Side-chain changes in an antibody Fv against a YCII-related protein

The target was a YCII-related domain-containing protein from Bacillota, possibly a single domain of it: MLEKKHFALKAIPPRPTFQQDMTEDEREIMLRHFAYWTEQLRKGTVHVFGPVFDPSGGYGLAIIEVDSADQVQSMIANDPAVISGLLMEEFYPMRAILPERV

The starting antibody Fv had these heavy and light chains: VH: QVQLVQSGAEVKKPGASVKVSCKASGYTFTSYRMHWVRQAPGQRLEWMGWISPKIGSTRYSQKFQDRVTITRDTSTTTAYMELSSLRSEDTAVYYCALQEVKPQSFRFDIWGQGTMVTVSS VL: DIVMTQSPDSLAVSLGERATINCKSSQSISPESSLAYRFAWYQQKPGQPPNLLIYWISNRYSGVPDRFSGSGSGTDFTLTISSLQAEDVAVYYCHQQQGRLPTFGGGTKVEIK

This is the structural model for those sequences.
Amino acid sequence: MLEKKHFALKAIPPRPTFQQDMTEDEREIMLRHFAYWTEQLRKGTVHVFGPVFDPSGGYGLAIIEVDSADQVQSMIANDPAVISGLLMEEFYPMRAILPERV
Amino acid sequence: QVQLVQSGAEVKKPGASVKVSCKASGYTFTSYRMHWVRQAPGQRLEWMGWISPKIGSTRYSQKFQDRVTITRDTSTTTAYMELSSLRSEDTAVYYCALQEVKPQSFRFDIWGQGTMVTVSS
Amino acid sequence: DIVMTQSPDSLAVSLGERATINCKSSQSISPESSLAYRFAWYQQKPGQPPNLLIYWISNRYSGVPDRFSGSGSGTDFTLTISSLQAEDVAVYYCHQQQGRLPTFGGGTKVEIK
């Protein structure tokens, strides 16, 4: 079993007002996007994800634990919000400080 | 086979508008962003904007945002770029290009053939 | 926005010799980041649209000859043609996507000496 790596993923909305003015079609895509990341959370691939309520527009955040950056790129490629073009997603390696297991 | 076929060359006077079409075939049109990039003679490639065909949302380069409009017709799988208030420096080849999301990169691997737009008095 | 600066503007190289093209980004590109994954080189022959050569800094696109290689880190990136062929006469562009704004370098024209 190789050493796990951590990445911070940022999901960039199409406009600063997105959280307030989503269209019906955009909401539909975001529901599938939420379901997709909820599954990653259940698998243990993601430690936490959710919207960040930044006053300047907000963005999505996910903390990912995988074997390599290639796996993060694959996760992005399969995200319904990225496939549709609704969100742009970026990621960066991070050193994760996790709580002790009990 | 994935193809992007653009409308023919145009000659315009300063102050006019031009609308270039890009007909897509061979893939699910609504699944990929369509980008517009131009290249003036002897100049670098210059990104103008993109459209998400499924939802119709757009993003424009700051340089062009006041003059460019990108639209699409999903029933004909065609994207359009309209540039208004033309100037002589808008003389360029205009390309449509697909942005493909792959595990290794975001990149432009399918391009239209280009549409020459000449702006002259 | 990130600025991509290429050098030289033009390059004349004898057939079979090495051609080296440089690209400098205005900001450092972190390894194993999405920015590195989205760093690419394109080839544009006269009268044609650009063709993808290299992605993820050093990965050859399908069908690209192994004489093409890419390398670099931080702010400094290089495209190398190890043995120039006649069909390699073209303008070469580096490209990266910071956030949602793609940017291209100014191009390097490669021609036969």

The site spanned the target's strand from M88 to P93, the loop before it, and nearby helices and loops. The light chain met the strand and the helix around D70, while the heavy chain reached the G85 loop and the I29 helix. Numbering runs sequentially along each chain, without an antibody numbering scheme.

All structures and outcomes here were computed, and no affinity was measured. Each mutant was built from and compared with the reference, the highest-ranked design up to that point, initially the starting Fv.

Changing E to D at light position 32, in CDR-L1, was strongly disfavored by the calculation. The glutamate had formed a salt bridge with target K5. Aspartate keeps the charge but is one carbon shorter, so it may have lacked the reach. The mutant could not be placed reliably on the target, leaving that explanation uncertain.

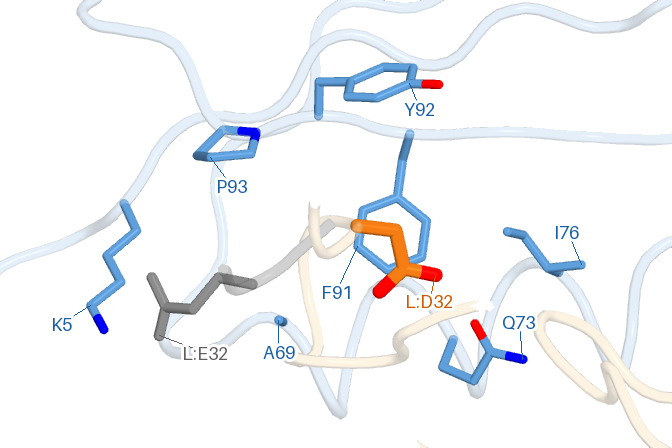
Light E to D at position 32, overlaid on the reference pose near target K5, F91 and Y92, with the old side chain gray, the new one orange and target residues blue. Here and below, any dashes link polar atoms that lie close in one sampled model; the text counts only contacts that most of the models share.

R to K at heavy position 33, in CDR-H1, left predicted binding about the same. Arginine had hydrogen-bonded to the backbone of target G85 and L87 and rested against G85 and M88. Lysine kept only the G85 contact, suggesting that those hydrogen bonds were dispensable when a long, positive side chain remained. The reference kept arginine.

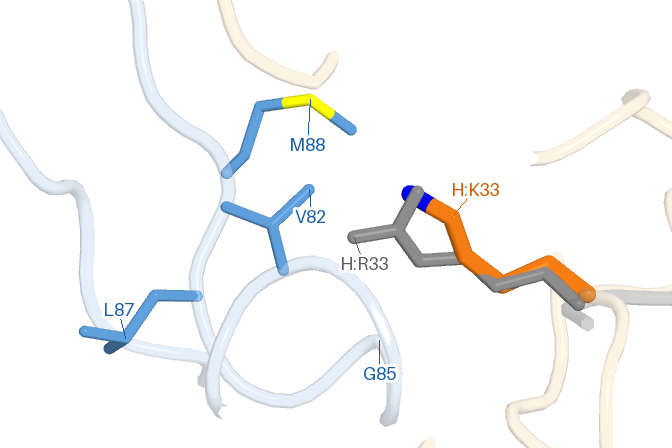
Heavy R to K at position 33, with target G85, L87 and M88.

With Y to F at light position 37, in CDR-L1, the calculation showed no real preference. Phenylalanine lost tyrosine's hydrogen bonds to target D70 but still lay against A69, Q73 and F91. The ring therefore seemed to matter more than its hydroxyl. Tyrosine stayed.

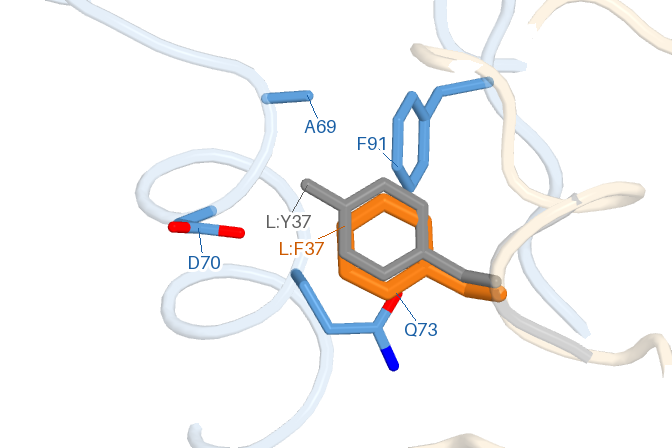
Light Y to F at position 37, with target A69, D70, Q73 and F91.

A change of E to Y at light position 32 was predicted to diminish binding sharply. A neutral ring cannot form glutamate's salt bridge with target K5, and again no dependable binding pose emerged. Together with the aspartate mutant, this suggested that both charge and length counted here.

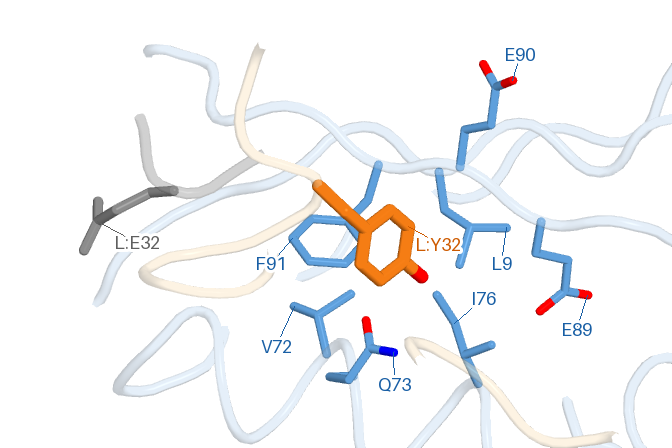
Light E to Y at position 32, overlaid on the reference pose near target Q73, I76 and F91.

V to I at heavy position 101, in CDR-H3, made little difference to predicted binding. Valine had only grazed target V82, and isoleucine made no consistent contact. The extra carbon apparently found no surface to cover, and valine was retained.

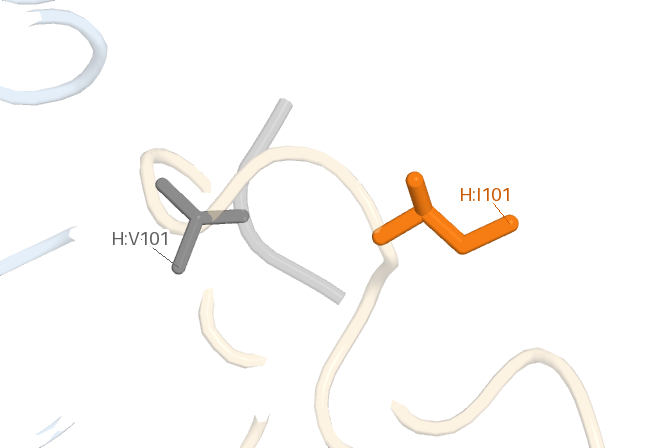
Heavy V to I at position 101, with the old binder overlaid on the new pose and no target residue close enough to draw.

R to N at light position 100, in CDR-L3, was predicted to boost binding. Arginine had lain against target I12 and M88, whereas asparagine hydrogen-bonded to the backbone of P13. Heavy W50 also came against target P14, and heavy S57 gained a hydrogen bond to target E26. A short amide may suit the loop's exposed backbone better than a long charged group, letting the heavy chain settle nearby. This mutant became the reference.

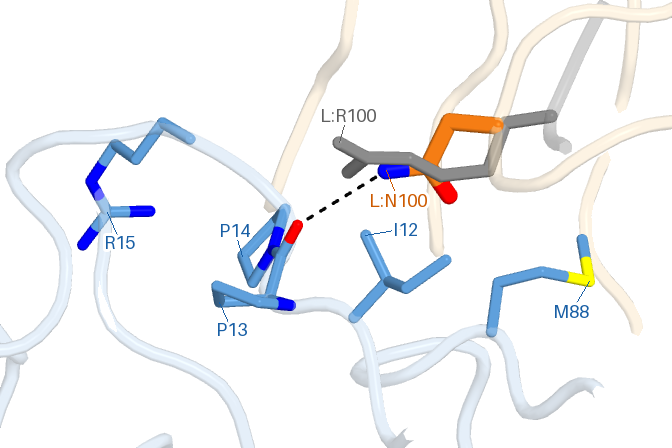
Light R to N at position 100, with target I12, P13, P14 and M88.

Y to K at light position 37 was disfavored by the calculation. The ring's contacts with target A69, Q73 and F91 gave way to a glancing approach to D70 and Q73. Heavy F106 left target I76, and new contacts from heavy S57 and Q104 did not compensate. Although lysine could in principle pair with target D70, this patch appeared to prefer the broad face that tyrosine and phenylalanine share.

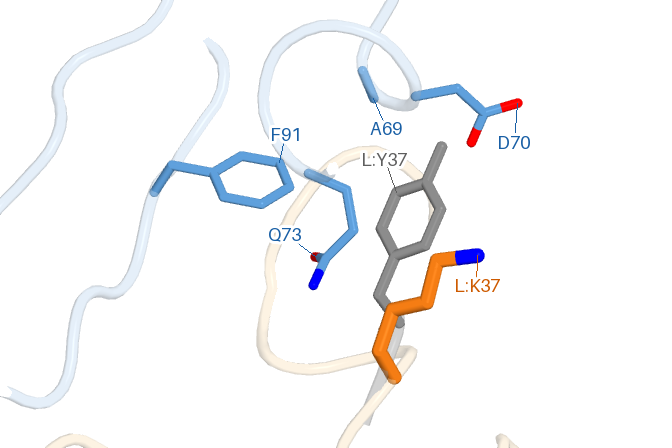
Light Y to K at position 37, with target A69, D70, Q73 and F91.

Next door in CDR-L1, R to K at light position 38 was predicted to diminish binding. Arginine had hydrogen-bonded to the backbone of target E89, while lysine only brushed M88 to E90. Light Y37 also lost its bond to the target D70 backbone, and heavy F106 lost target I76. Charge was conserved, so arginine's reach and hydrogen-bonding geometry were probably what mattered.

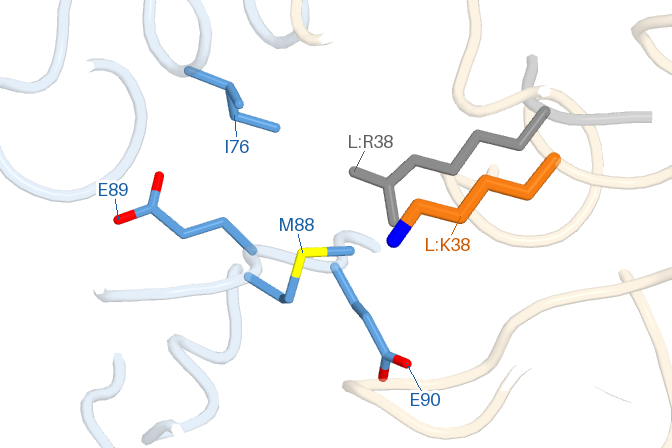
Light R to K at position 38, with target M88, E89 and E90.

The change of S to I at heavy position 52, in CDR-H2, was favored by the calculation. Serine had touched target G85 and hydrogen-bonded to the S84 backbone. Isoleucine gave up that bond but covered both G85 and L86, while heavy I55 shifted from target L86 to D25. Burying nonpolar surface against the leucine plausibly outweighed the lost bond. The new reference carried heavy I52 along with light N100.

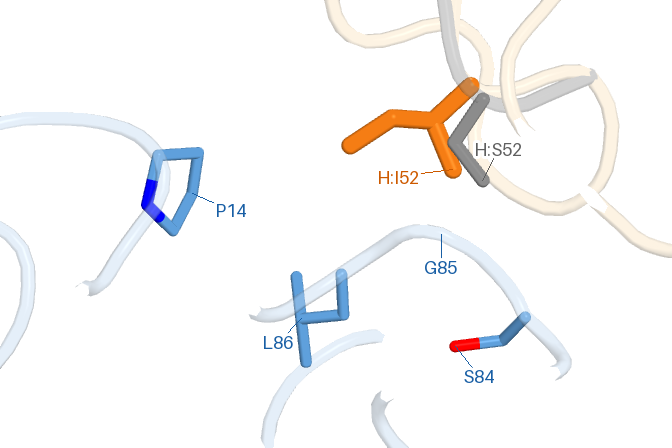
Heavy S to I at position 52, with target S84, G85 and L86.

S to T at light position 34, in CDR-L1, was predicted to diminish binding greatly. Serine had nestled against target E90 and F91, hydrogen-bonding to the F91 backbone through both its own backbone and its hydroxyl. Threonine kept those bonds but no longer fitted closely against F91, and light Q97 lost target M88. These modest differences did not fully explain so large a drop, though the added methyl may have crowded a tight spot.

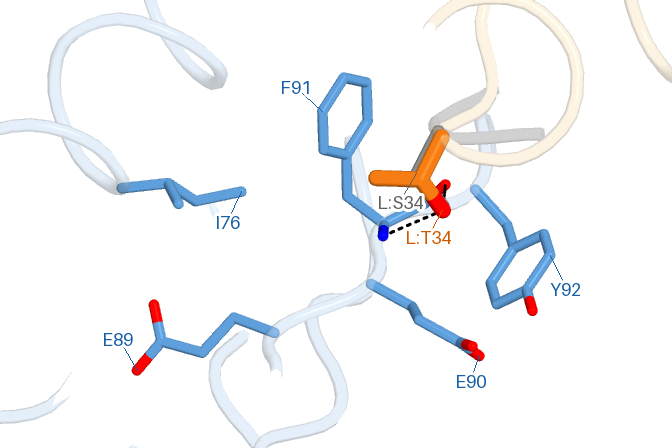
Light S to T at position 34, with target E90, F91 and Y92.

The calculation weighed R to G at heavy position 33 and disfavored it. In this reference, arginine touched target G85 and hydrogen-bonded to the G85 and L86 backbone. Glycine made no lasting contact, heavy W50 moved from target P14 to G85, and light Q97 left target M88. Since lysine had been tolerated, the likely requirement was a side chain long enough to fill the space beside the loop.

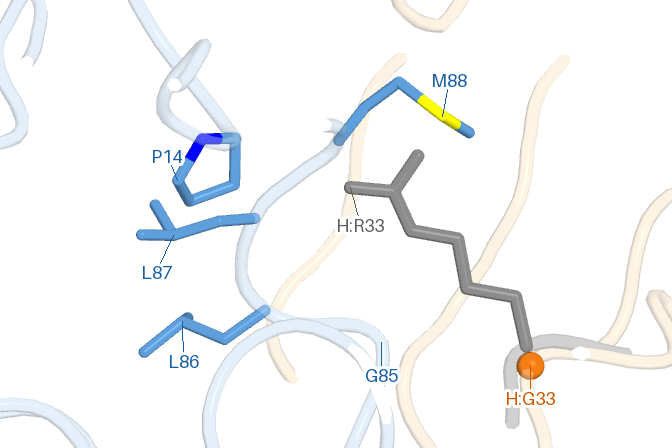
Heavy R to G at position 33, with target G85, L86 and M88.

For W to D at light position 56, in CDR-L2, the prediction was diminished binding. Tryptophan had leaned against target D70, whereas aspartate stayed out of contact. Heavy F106 lost target I76, although light E32 gained target P93. Removing a large ring and putting a negative charge near another aspartate could both have contributed.

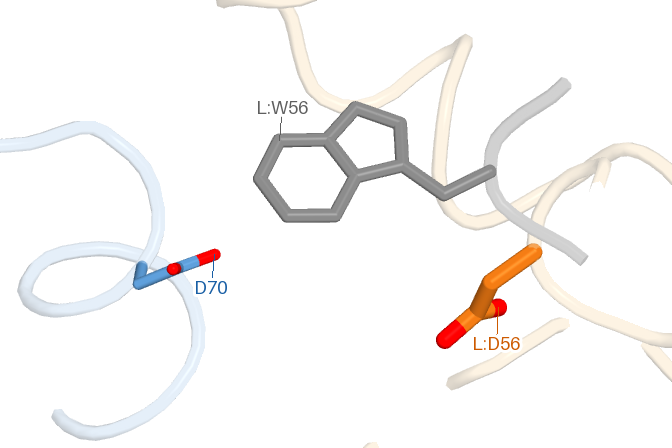
Light W to D at position 56, with target D70.

S to G at light position 30, in CDR-L1, was heavily disfavored by the calculation. Serine's faint contact with target P93 disappeared, as did that of heavy F106 with target I76. These losses hardly accounted for the size of the effect. Glycine's flexibility may have loosened the loop that presents light E32 and S34.

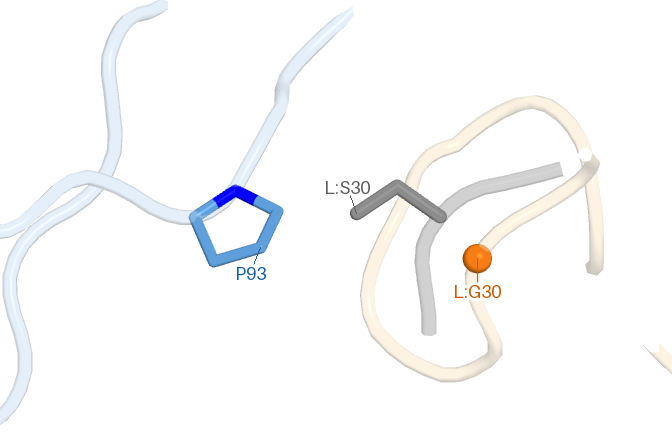
Light S to G at position 30, with target P93.

At the same site, S to D at light position 30 was predicted to boost binding. Aspartate made firmer contact with target P93, and light E32 drew closer against target K5. Heavy K102 gained a backbone hydrogen bond to target Q73, and heavy P103 met target S74. Meanwhile, heavy F106 lost target I76 and V82, and light Q97 lost target M88. Unlike glycine, aspartate may have steadied the loop, and its charge may have suited the region near target K5. Light D30 joined the reference.

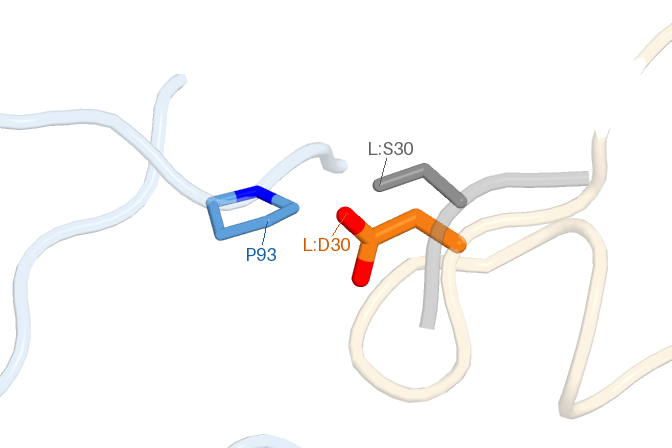
Light S to D at position 30, with target P93.

F to W at heavy position 106, in CDR-H3, was neither favored nor disfavored by the calculation. Both rings rested on target M88, though light E32 lost some contact with target K5 in the mutant. The larger ring seemed to fit without adding anything useful, so phenylalanine remained.

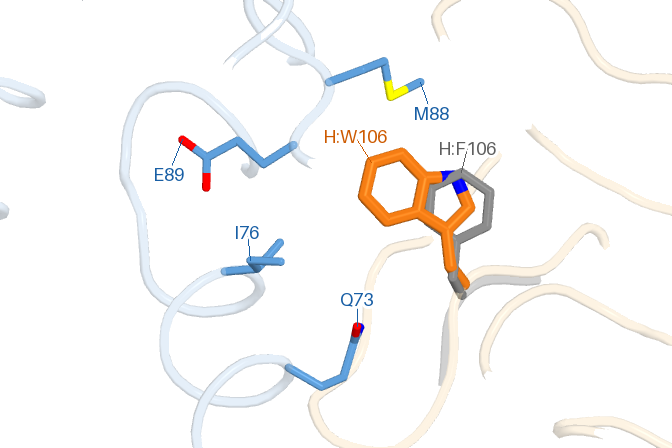
Heavy F to W at position 106, with target I76 and M88.

S to L at light position 34 brought a steep fall in predicted binding. Leucine touched target E89 as well as E90 and F91 and kept the bond between backbones, but had no hydroxyl to bond to F91. Light E32 lost its close fit against target K5 and P93, and light Y37 lost its bond to the target D70 backbone. Heavy I55 reached target I29, to no net benefit. The added bulk seemed to dislodge the neighboring CDR-L1 residues.

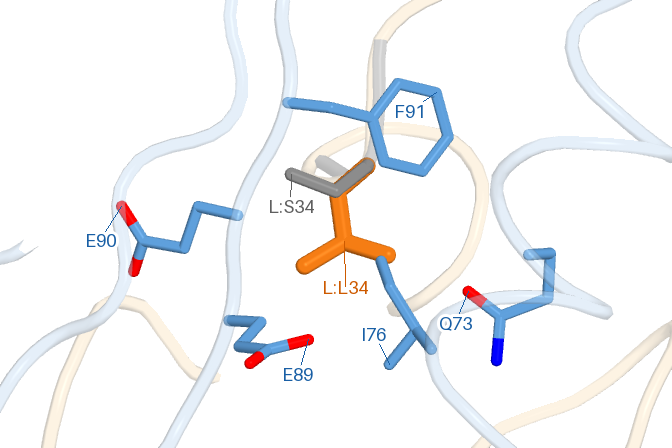
Light S to L at position 34, with target E89, E90 and F91.

The mutant with S to D at light position 34 was strongly disfavored by the calculation. Aspartate kept the contacts with target E90 and F91 and the bond between backbones, but it cannot replace serine's hydroxyl as a donor, and it put a negative charge beside E90. Light E32 loosened from target K5 and P93 and heavy P103 left target S74, while heavy Q99 gained target M88. Threonine, leucine and aspartate are all larger than serine, making lack of room the simplest shared explanation.

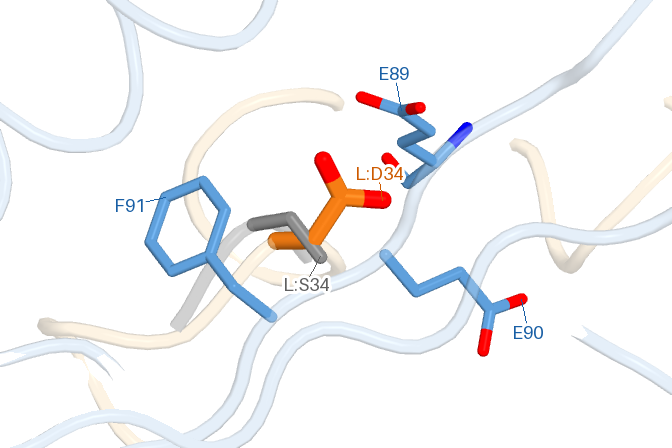
Light S to D at position 34, with target E89, E90 and F91.

I to Y at heavy position 55, in CDR-H2, was predicted to diminish binding. Isoleucine had touched target E26, while tyrosine spread across D25, E26, I29 and L86, and heavy F106 regained target I76 and V82. However, heavy K54 lost target I29, and heavy K102 and P103 lost their hold on target Q73 and S74. The ring may have gained local contact at the cost of shifting the heavy chain elsewhere. Isoleucine was kept.

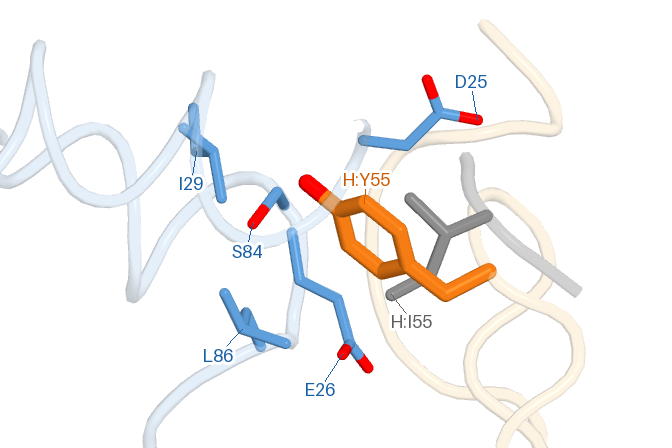
Heavy I to Y at position 55, with target D25, E26, I29 and L86.

The best design overall combined R to N at light position 100, S to I at heavy position 52 and S to D at light position 30. The calculation greatly favored it over the starting Fv and modelled its interface with confidence.

Its sequences were: VH: QVQLVQSGAEVKKPGASVKVSCKASGYTFTSYRMHWVRQAPGQRLEWMGWIIPKIGSTRYSQKFQDRVTITRDTSTTTAYMELSSLRSEDTAVYYCALQEVKPQSFRFDIWGQGTMVTVSS VL: DIVMTQSPDSLAVSLGERATINCKSSQSIDPESSLAYRFAWYQQKPGQPPNLLIYWISNRYSGVPDRFSGSGSGTDFTLTISSLQAEDVAVYYCHQQQGNLPTFGGGTKVEIK

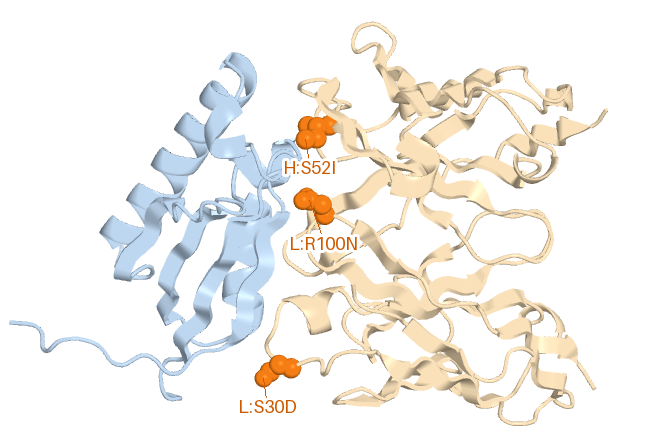
The whole final complex, with the target pale blue, the binder pale orange and the side chains that differ from the start as orange spheres.

For this target, the predictions favored a precise fit between CDR-L1 and the strand from E89 to P93. That meant a small serine at light 34 bonding to the target F91 backbone, a glutamate at light 32 reaching target K5, an arginine at light 38 reaching the target E89 backbone, and an aspartate at light 30 beside target P93. Aromatic rings at light 37 and 56 suited the helix around target D70, and the hydroxyl at light 37 appeared optional.

Around the target's loops, the predictions favored a short amide at light 100 for the P13 backbone, a branched nonpolar side chain at heavy 52 for G85 and L86, and a long side chain, arginine or lysine, at heavy 33. Extra bulk at heavy 101 or 106 brought no predicted gain.

The predictions argued against enlarging light 34, shortening the acid at light 32 or swapping it for a ring, and using lysine at light 38. They also disfavored glycine at light 30 or heavy 33, the charged replacements tried for the rings at light 37 and 56, and tyrosine at heavy 55, where broader local contact came with losses elsewhere in the interface.